# Substitutions in a nanobody designed against a UrcA family protein

The starting design was a nanobody (VHH) set against a helical face of a UrcA family protein from Asticcacaulis. Residues are numbered sequentially along each chain, not by an antibody scheme.

Target: MSRRLALSALLAFLTPMSAHADTAFNDAVLRYEINMKNVEVQVTGAATQAQLGQDAAACAALKEAIKSYDYALGSLDMAEKAPANPADKPRPTKEQFETARQDIRDKKAMFAPIVEESCNRAKVK

Starting design: QVQLQESGGGLVQAGGSLRLSCVASGRINSNYIMVWFRQAPGKERKFVAAIFRSRTYYAESVKGRFTISRDNAKNTVHLQMNSLKPEDTAVYYCHSFDLLQNQDYWGKGTQVTVSS

Predicted complex (target, then binder):
Amino acid sequence: MSRRLALSALLAFLTPMSAHADTAFNDAVLRYEINMKNVEVQVTGAATQAQLGQDAAACAALKEAIKSYDYALGSLDMAEKAPANPADKPRPTKEQFETARQDIRDKKAMFAPIVEESCNRAKVK
Amino acid sequence: QVQLQESGGGLVQAGGSLRLSCVASGRINSNYIMVWFRQAPGKERKFVAAIFRSRTYYAESVKGRFTISRDNAKNTVHLQMNSLKPEDTAVYYCHSFDLLQNQDYWGKGTQVTVSS
Repeated sequence: MSRRLALSALLAFLTPMSAHADTAFNDAVLRYEINMKNVEVQVTGAATQAQLGQDAAACAALKEAIKSYDYALGSLDMAEKAPANPADKPRPTKEQFETARQDIRDKKAMFAPIVEESCNRAKVK
Repeated sequence: QVQLQESGGGLVQAGGSLRLSCVASGRINSNYIMVWFRQAPGKERKFVAAIFRSRTYYAESVKGRFTISRDNAKNTVHLQMNSLKPEDTAVYYCHSFDLLQNQDYWGKGTQVTVSS
């Protein structure tokens, strides 16, 4: 159920020439989703590069993941502030927005020391 | 699917020690980051310590006093807390993050209270 609903929402964003469905809210949600997907790609890539001993590549990927978390936070802010539009997809509640923000903050806090260690390895070794 | 259960919290006097445990009910392999967070009343949840493969990481406020460790045979993570201070009073949460599946799990938390 949840995976099917998420895929349907993504496909709705990709329909071309639904110009009246392109709202400030829908755009911000799409940007959030893109940035969260990029985090997944960069974190997975960093883990692979670290396992291969490629510390410079792992460091760069982790830094990019942190940037993508920051862009996702900005996108959540834009989505929450967006003016209401009849073409908007269903809006999250205030609690759902804050839960999404807290998840990103927890992940950034978890990754911060890992980024530091990975990037130090890239410099001194 | 991973479920996490913390234990070992309680009341202790300043300067004392406690050992927290987090037992996982699902498979935890080398691609999991295991983390302790804490949340004091009225404050945001904060990172305490993490263990990933052979490496450990600590918040500056707990370095030298807290030790995170992992027992893979028992599927358990521990947080040894020494030299406890009143400012360590919080609900402590176990958290796991699967790097490959990009999935995370949270325990329900265990209360630690440090009296002066």

Binder residues Ile33, Val35, Phe47, Tyr57 and Phe97 covered a nonpolar patch around target Met110, Phe111, Pro113 and Ile114. Around it, binder Glu44, Arg45, Arg55 and Asp104 formed salt bridges with target Arg105, Asp106, Glu117 and Lys107, respectively. From CDR3, Leu99 and Asn102 reached target Val43 and Glu40 on another helix.

All structures, and every judgment of stronger, weaker or unchanged binding, were computed rather than measured. Each mutant was made from, and compared with, the best binder so far, called the reference.

## 1. Tyr57→Phe and Asp104→Tyr

This pair lowered predicted affinity. In CDR2, Phe57 still lay against target Pro113, Ile114 and Glu117. In CDR3, Tyr104 touched target Lys107 but could not form its salt bridge, a plausible cost despite a new hydrogen bond from the binder's Leu99 backbone to target Thr44.

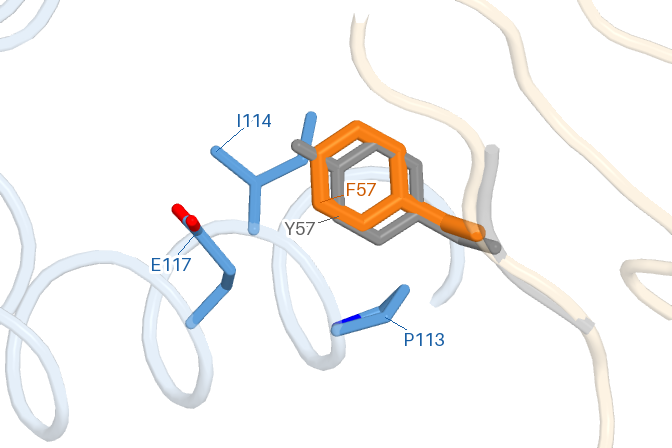
Tyr57→Phe beside target Pro113, Ile114 and Glu117, with the old side chain gray, the new one orange and target residues blue. In every panel, a dashed line is a polar contact in that particular model; some don't hold up in repeat predictions, and the text doesn't count them.

## 2. Val35→Tyr and Phe97→Val

Predicted affinity was much lower, and the mutant could not be placed reliably on the target. Previously, Val35 in CDR1 had touched target Met110, while Phe97 in CDR3 spanned target Lys107, Met110 and Phe111. Both substitutions changed side-chain size at the interface's center, but no dependable new contacts were available to explain the result.

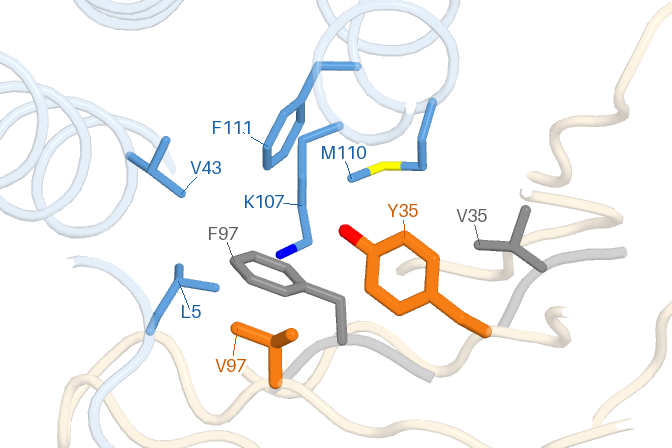
Val35→Tyr and Phe97→Val, with target residues including Lys107, Met110 and Phe111.

## 3. Phe97→Trp and Leu99→Ile

These CDR3 substitutions gave a far lower predicted affinity. Trp97 kept the phenylalanine's partners and added target Val43, while Ile99 retained Val43 but lost target Phe111. Elsewhere, binder Ile33 left target Ile114 and binder Arg55 lost its salt bridge to target Glu117. The larger ring may have disturbed the surrounding fit, although it was not tested alone.

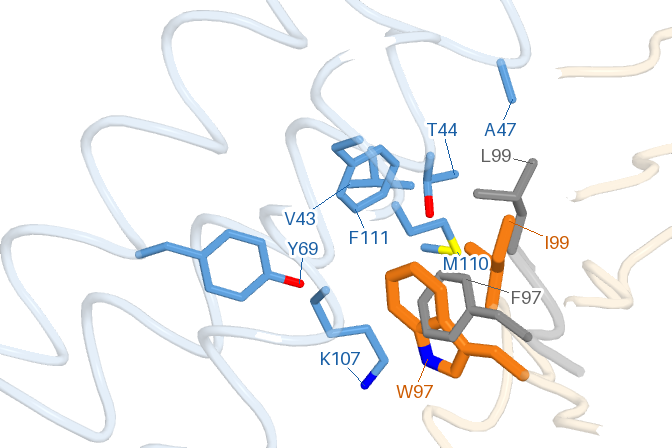
Phe97→Trp and Leu99→Ile, with target residues including Val43, Lys107, Met110 and Phe111.

## 4. Tyr57→Arg and Asp104→Arg

With two new arginines, predicted affinity was about the same, and the reference was retained. The binder shifted, bringing Arg57 against target Ala109, Ala112 and Pro113, while Arg104 only grazed target Met110. The salt bridges from binder positions 44, 45 and 104 disappeared. New contacts, including a backbone hydrogen bond from binder Phe47 to target Asp106, may have compensated.

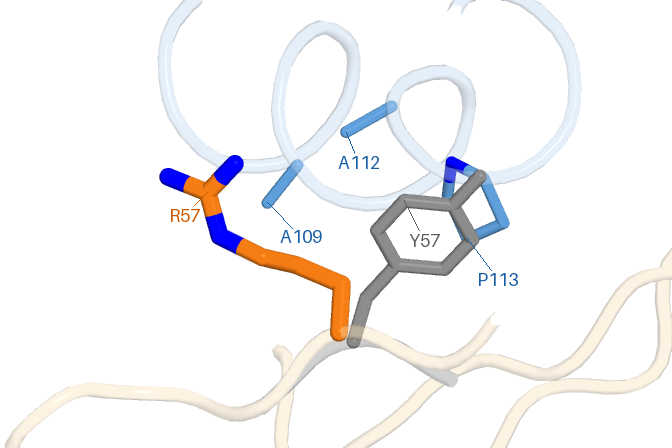
Tyr57→Arg near target Ala109, Ala112 and Pro113, with the old binder laid onto the new pose.

## 5. Ile33→Val and His95→Arg

The mutant's predicted affinity was much lower. In CDR1, Ile33 had rested on target Met110, Phe111 and Ile114, whereas the shorter valine merely brushed the first two. In CDR3, Arg95 replaced a marginal contact with a salt bridge to target Asp106. The binder shifted and its Glu44 lost target Arg105, so the new charge pair apparently did not offset the losses.

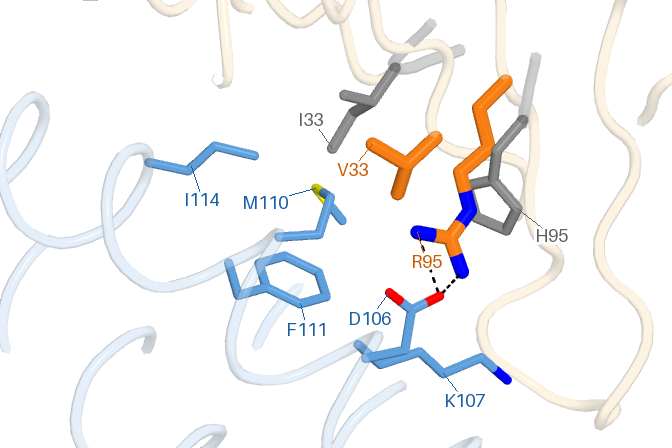
Ile33→Val and His95→Arg with target Asp106, Lys107, Met110, Phe111 and Ile114.

## 6. Asn102→Phe and Gln103→Thr

Predicted affinity was higher, and this mutant became the reference. Binder Asn102 had hydrogen-bonded to target Glu40; the phenylalanine gave up that bond but spread across target Val39, Glu40 and Val43. Neither residue at binder position 103 made a lasting contact. Covering two valines with an aromatic ring was therefore the likelier explanation, though the substitutions were not separated.

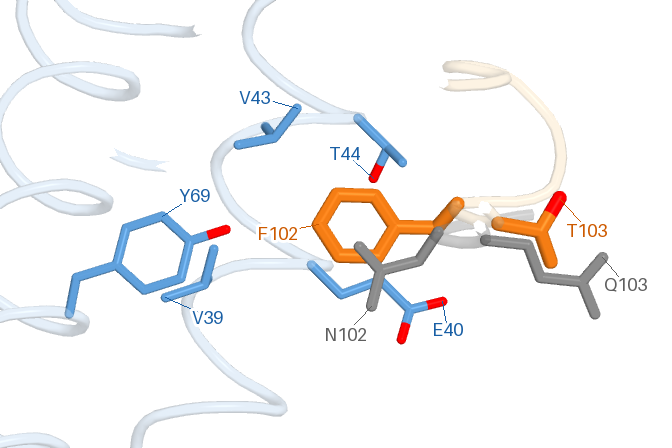
Asn102→Phe and Gln103→Thr, with target residues including Val39, Glu40 and Val43.

## 7. Ile33→Leu and Asp104→Val

Together, these substitutions sharply lowered predicted affinity. Leu33 contacted target Met110 and Ile114, as isoleucine did in the reference, but Val104 lost the salt bridge to target Lys107 and hardly reached it. The binder's Glu44 salt bridge and its Tyr57 hydrogen bond to target Glu117 also vanished, suggesting that the cost lay in the polar contacts.

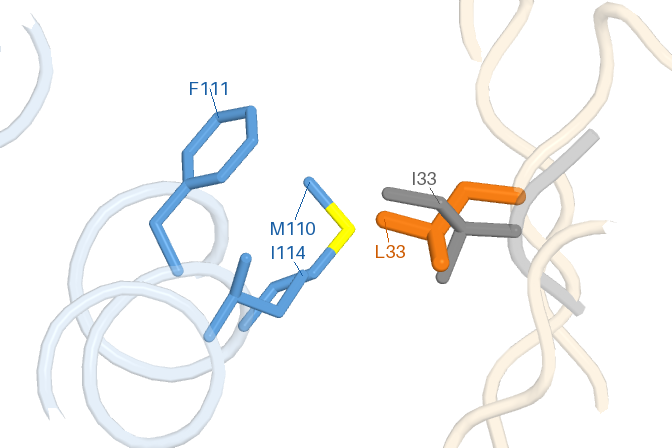
Ile33→Leu beside target Met110, Phe111 and Ile114.

## 8. Arg53→Thr and Asp104→Glu

Predicted affinity was essentially unchanged, and neither substitution was kept. In CDR2, Arg53 had only skimmed target Gln51, and threonine found no stable partner. Glu104 preserved the salt bridge to target Lys107 without the close approach to the like-charged target Asp103. Either acid thus seemed acceptable here.

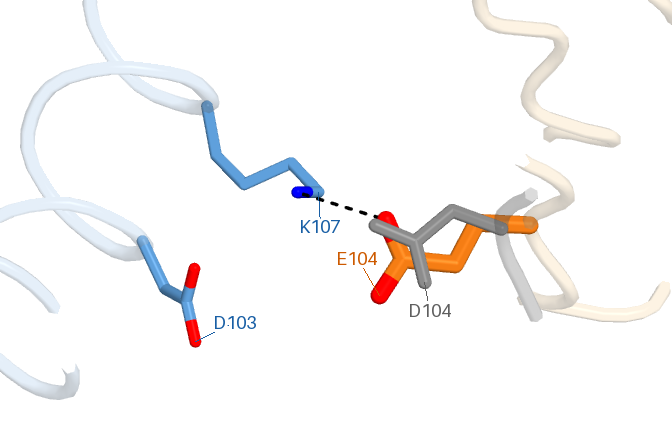
Asp104→Glu beside target Asp103 and Lys107.

## 9. Ile33→Ala and Tyr57→Met

This mutant had lower predicted affinity than the reference. Ala33 kept target Ile114 but lost Met110. As the binder shifted, Met57 settled on target Ala112 and Pro113, giving up the tyrosine's contact with target Ile114 and hydrogen bond to Glu117. Thinner coverage of the nonpolar patch may have outweighed a new salt bridge from binder Arg55 to target Glu116.

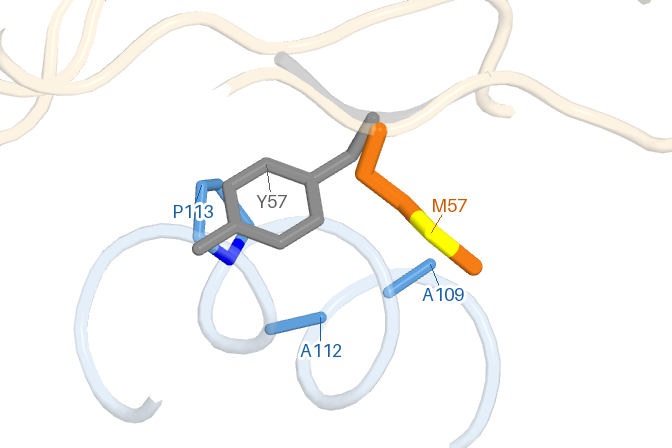
Tyr57→Met near target Ala109, Ala112 and Pro113, with the old binder superimposed on the new pose.

## 10. Arg55→Lys and Asp104→His

A much lower predicted affinity followed these substitutions. Although still positive, Lys55 in CDR2 touched target Glu117 without forming a salt bridge. His104 likewise touched target Lys107 without one, and binder Phe97 lost its contact with that lysine. Removing two charge pairs at once probably contributed.

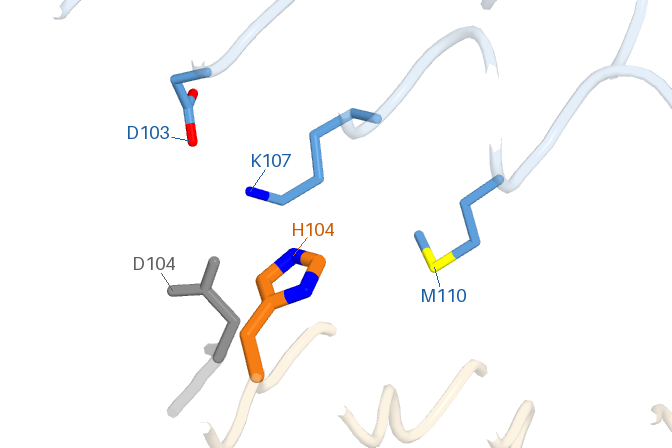
Asp104→His with target Asp103, Lys107 and Met110.

## 11. Val35→Tyr and Phe52→Asn

Predicted affinity stayed about level, so the reference stood. The binder adopted a different pose, in which Tyr35 lay against target Met110 and hydrogen-bonded to its backbone. In CDR2, Asn52 replaced a largely unengaged phenylalanine, touching target Pro113 and Glu117 and hydrogen-bonding to Glu116. Tyr35, also present in mutant 2, could therefore be accommodated in a design that retained Phe97.

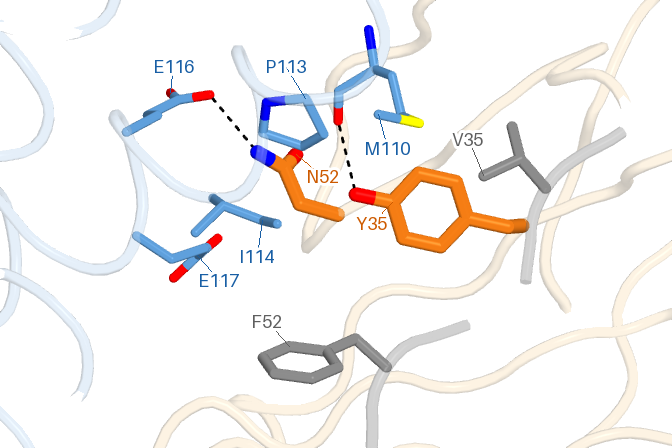
Val35→Tyr and Phe52→Asn with target Met110, Pro113, Ile114, Glu116 and Glu117.

## 12. Arg53→Gln and Phe102→Leu

For this pair, predicted affinity was lower. Gln53, like the arginine, scarcely met target Gln51. Leu102 kept target Glu40 but lost Val39 and Val43, supporting the inference that the reach of the aromatic ring mattered more than nonpolar character alone.

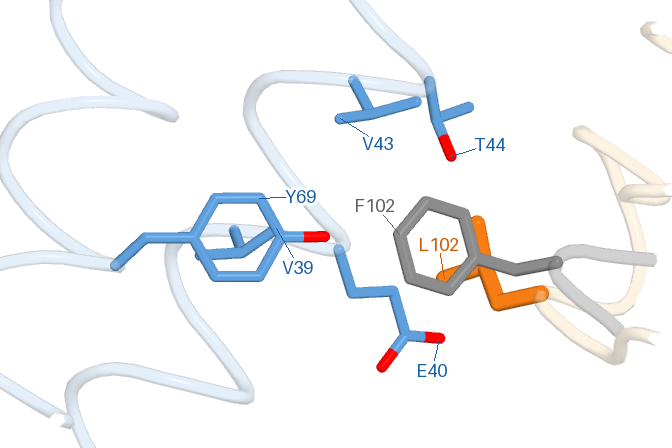
Phe102→Leu, with target residues including Val39, Glu40 and Val43.

## 13. Arg55→Ser and Leu99→Ile

These substitutions gave higher predicted affinity, and both entered the reference. Ser55 exchanged the salt bridge to target Glu117 for a hydrogen bond and removed a positive charge from beside target Arg121. Leu99 had made only glancing contacts in the preceding reference, whereas Ile99 sat against target Val43 and Ala47. Reduced repulsion, closer packing or both could account for the gain.

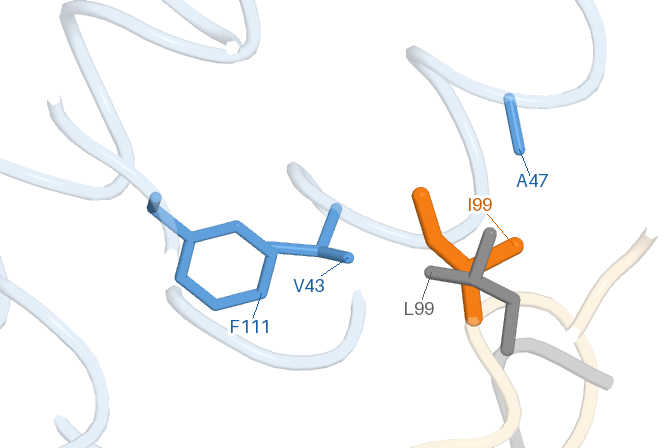
Leu99→Ile beside target Val43, Ala47 and Phe111.

## 14. Ile33→Val and Tyr57→Phe

Predicted affinity came out far lower. Val33 retained target Ile114 but lost Met110 and Phe111. Phe57, lacking the hydroxyl that had bonded to target Glu117, lay on target Ala109, Ala112 and Pro113 in a shifted pose. Two chemically small changes thus appeared to loosen both the core and its edge.

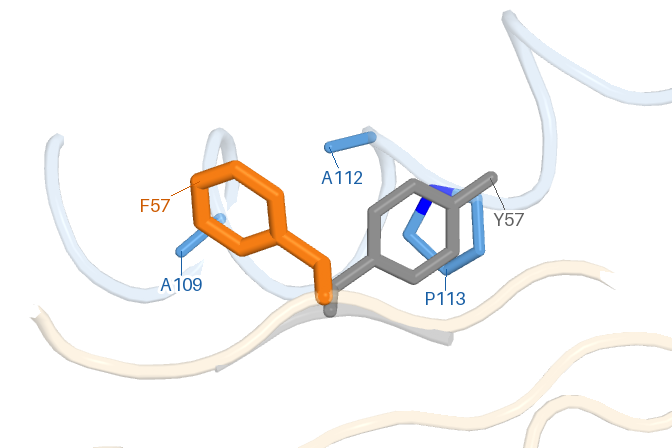
Tyr57→Phe near target Ala109, Ala112 and Pro113, with the old binder overlaid on the new pose.

## 15. Ile33→Tyr and Ile99→Leu

This combination also had much lower predicted affinity. Despite its size, Tyr33 contacted only target Ile114, leaving Met110 and Phe111. The restored Leu99 just grazed target Val43, Thr44 and Ala47, and binder Ser55 lost its hydrogen bond. At both substituted positions, shape seemed to matter more than bulk.

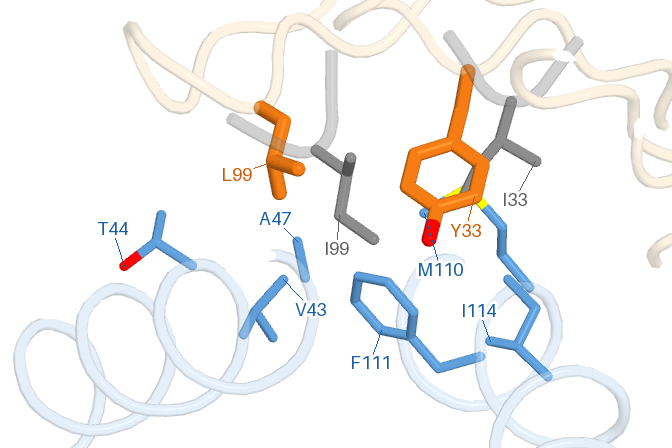
Ile33→Tyr and Ile99→Leu, with target residues including Val43, Ala47, Met110, Phe111 and Ile114.

## The final design and what the target favored

Mutant 13 was the best design overall. It carried Arg55→Ser, Leu99→Ile, Asn102→Phe and Gln103→Thr, its interface was modelled with confidence, and its predicted affinity was much higher than that of the starting design.

Final design: QVQLQESGGGLVQAGGSLRLSCVASGRINSNYIMVWFRQAPGKERKFVAAIFRSSTYYAESVKGRFTISRDNAKNTVHLQMNSLKPEDTAVYYCHSFDILQFTDYWGKGTQVTVSS

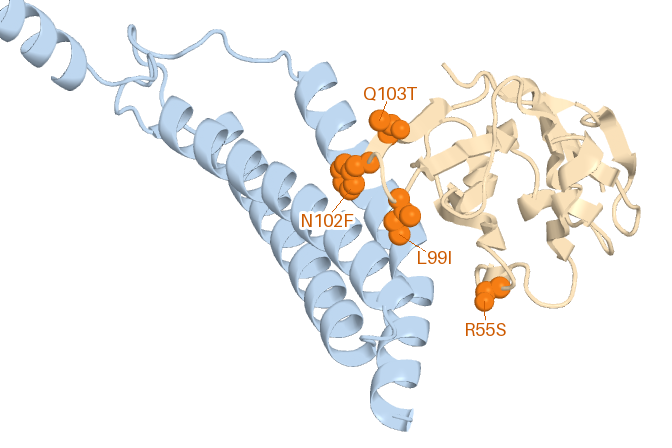
The final complex, with the target pale blue, the binder pale orange and side chains that differ from the start as orange spheres.

The predictions favored a closely fitted nonpolar core over target Met110, Phe111 and Ile114, supplied by binder Ile33, Val35, Phe47 and Phe97. Every mutant that replaced Ile33 or Phe97, with larger or smaller residues alike, had lower predicted affinity, although each carried a second substitution. Both gains involved better coverage of the neighboring helix, with an aromatic ring at binder position 102 over target Val39 and Val43, and isoleucine at 99 against target Val43 and Ala47.

Around this core, the predictions favored an acid at binder position 104 facing target Lys107, and a tyrosine at 57 that packed against target Pro113 and Ile114 while bonding to Glu117. Giving up either accompanied lower predicted affinity, except in the shifted double-arginine mutant. The best design also kept the framework salt bridges from Glu44 and Arg45 to target Arg105 and Asp106, and had a small, neutral hydrogen-bonding residue at binder position 55. On these predictions, the things to avoid were reshaping binder positions 33 and 97, an uncharged residue at 104 and, more tentatively, positive charge beside target Arg121.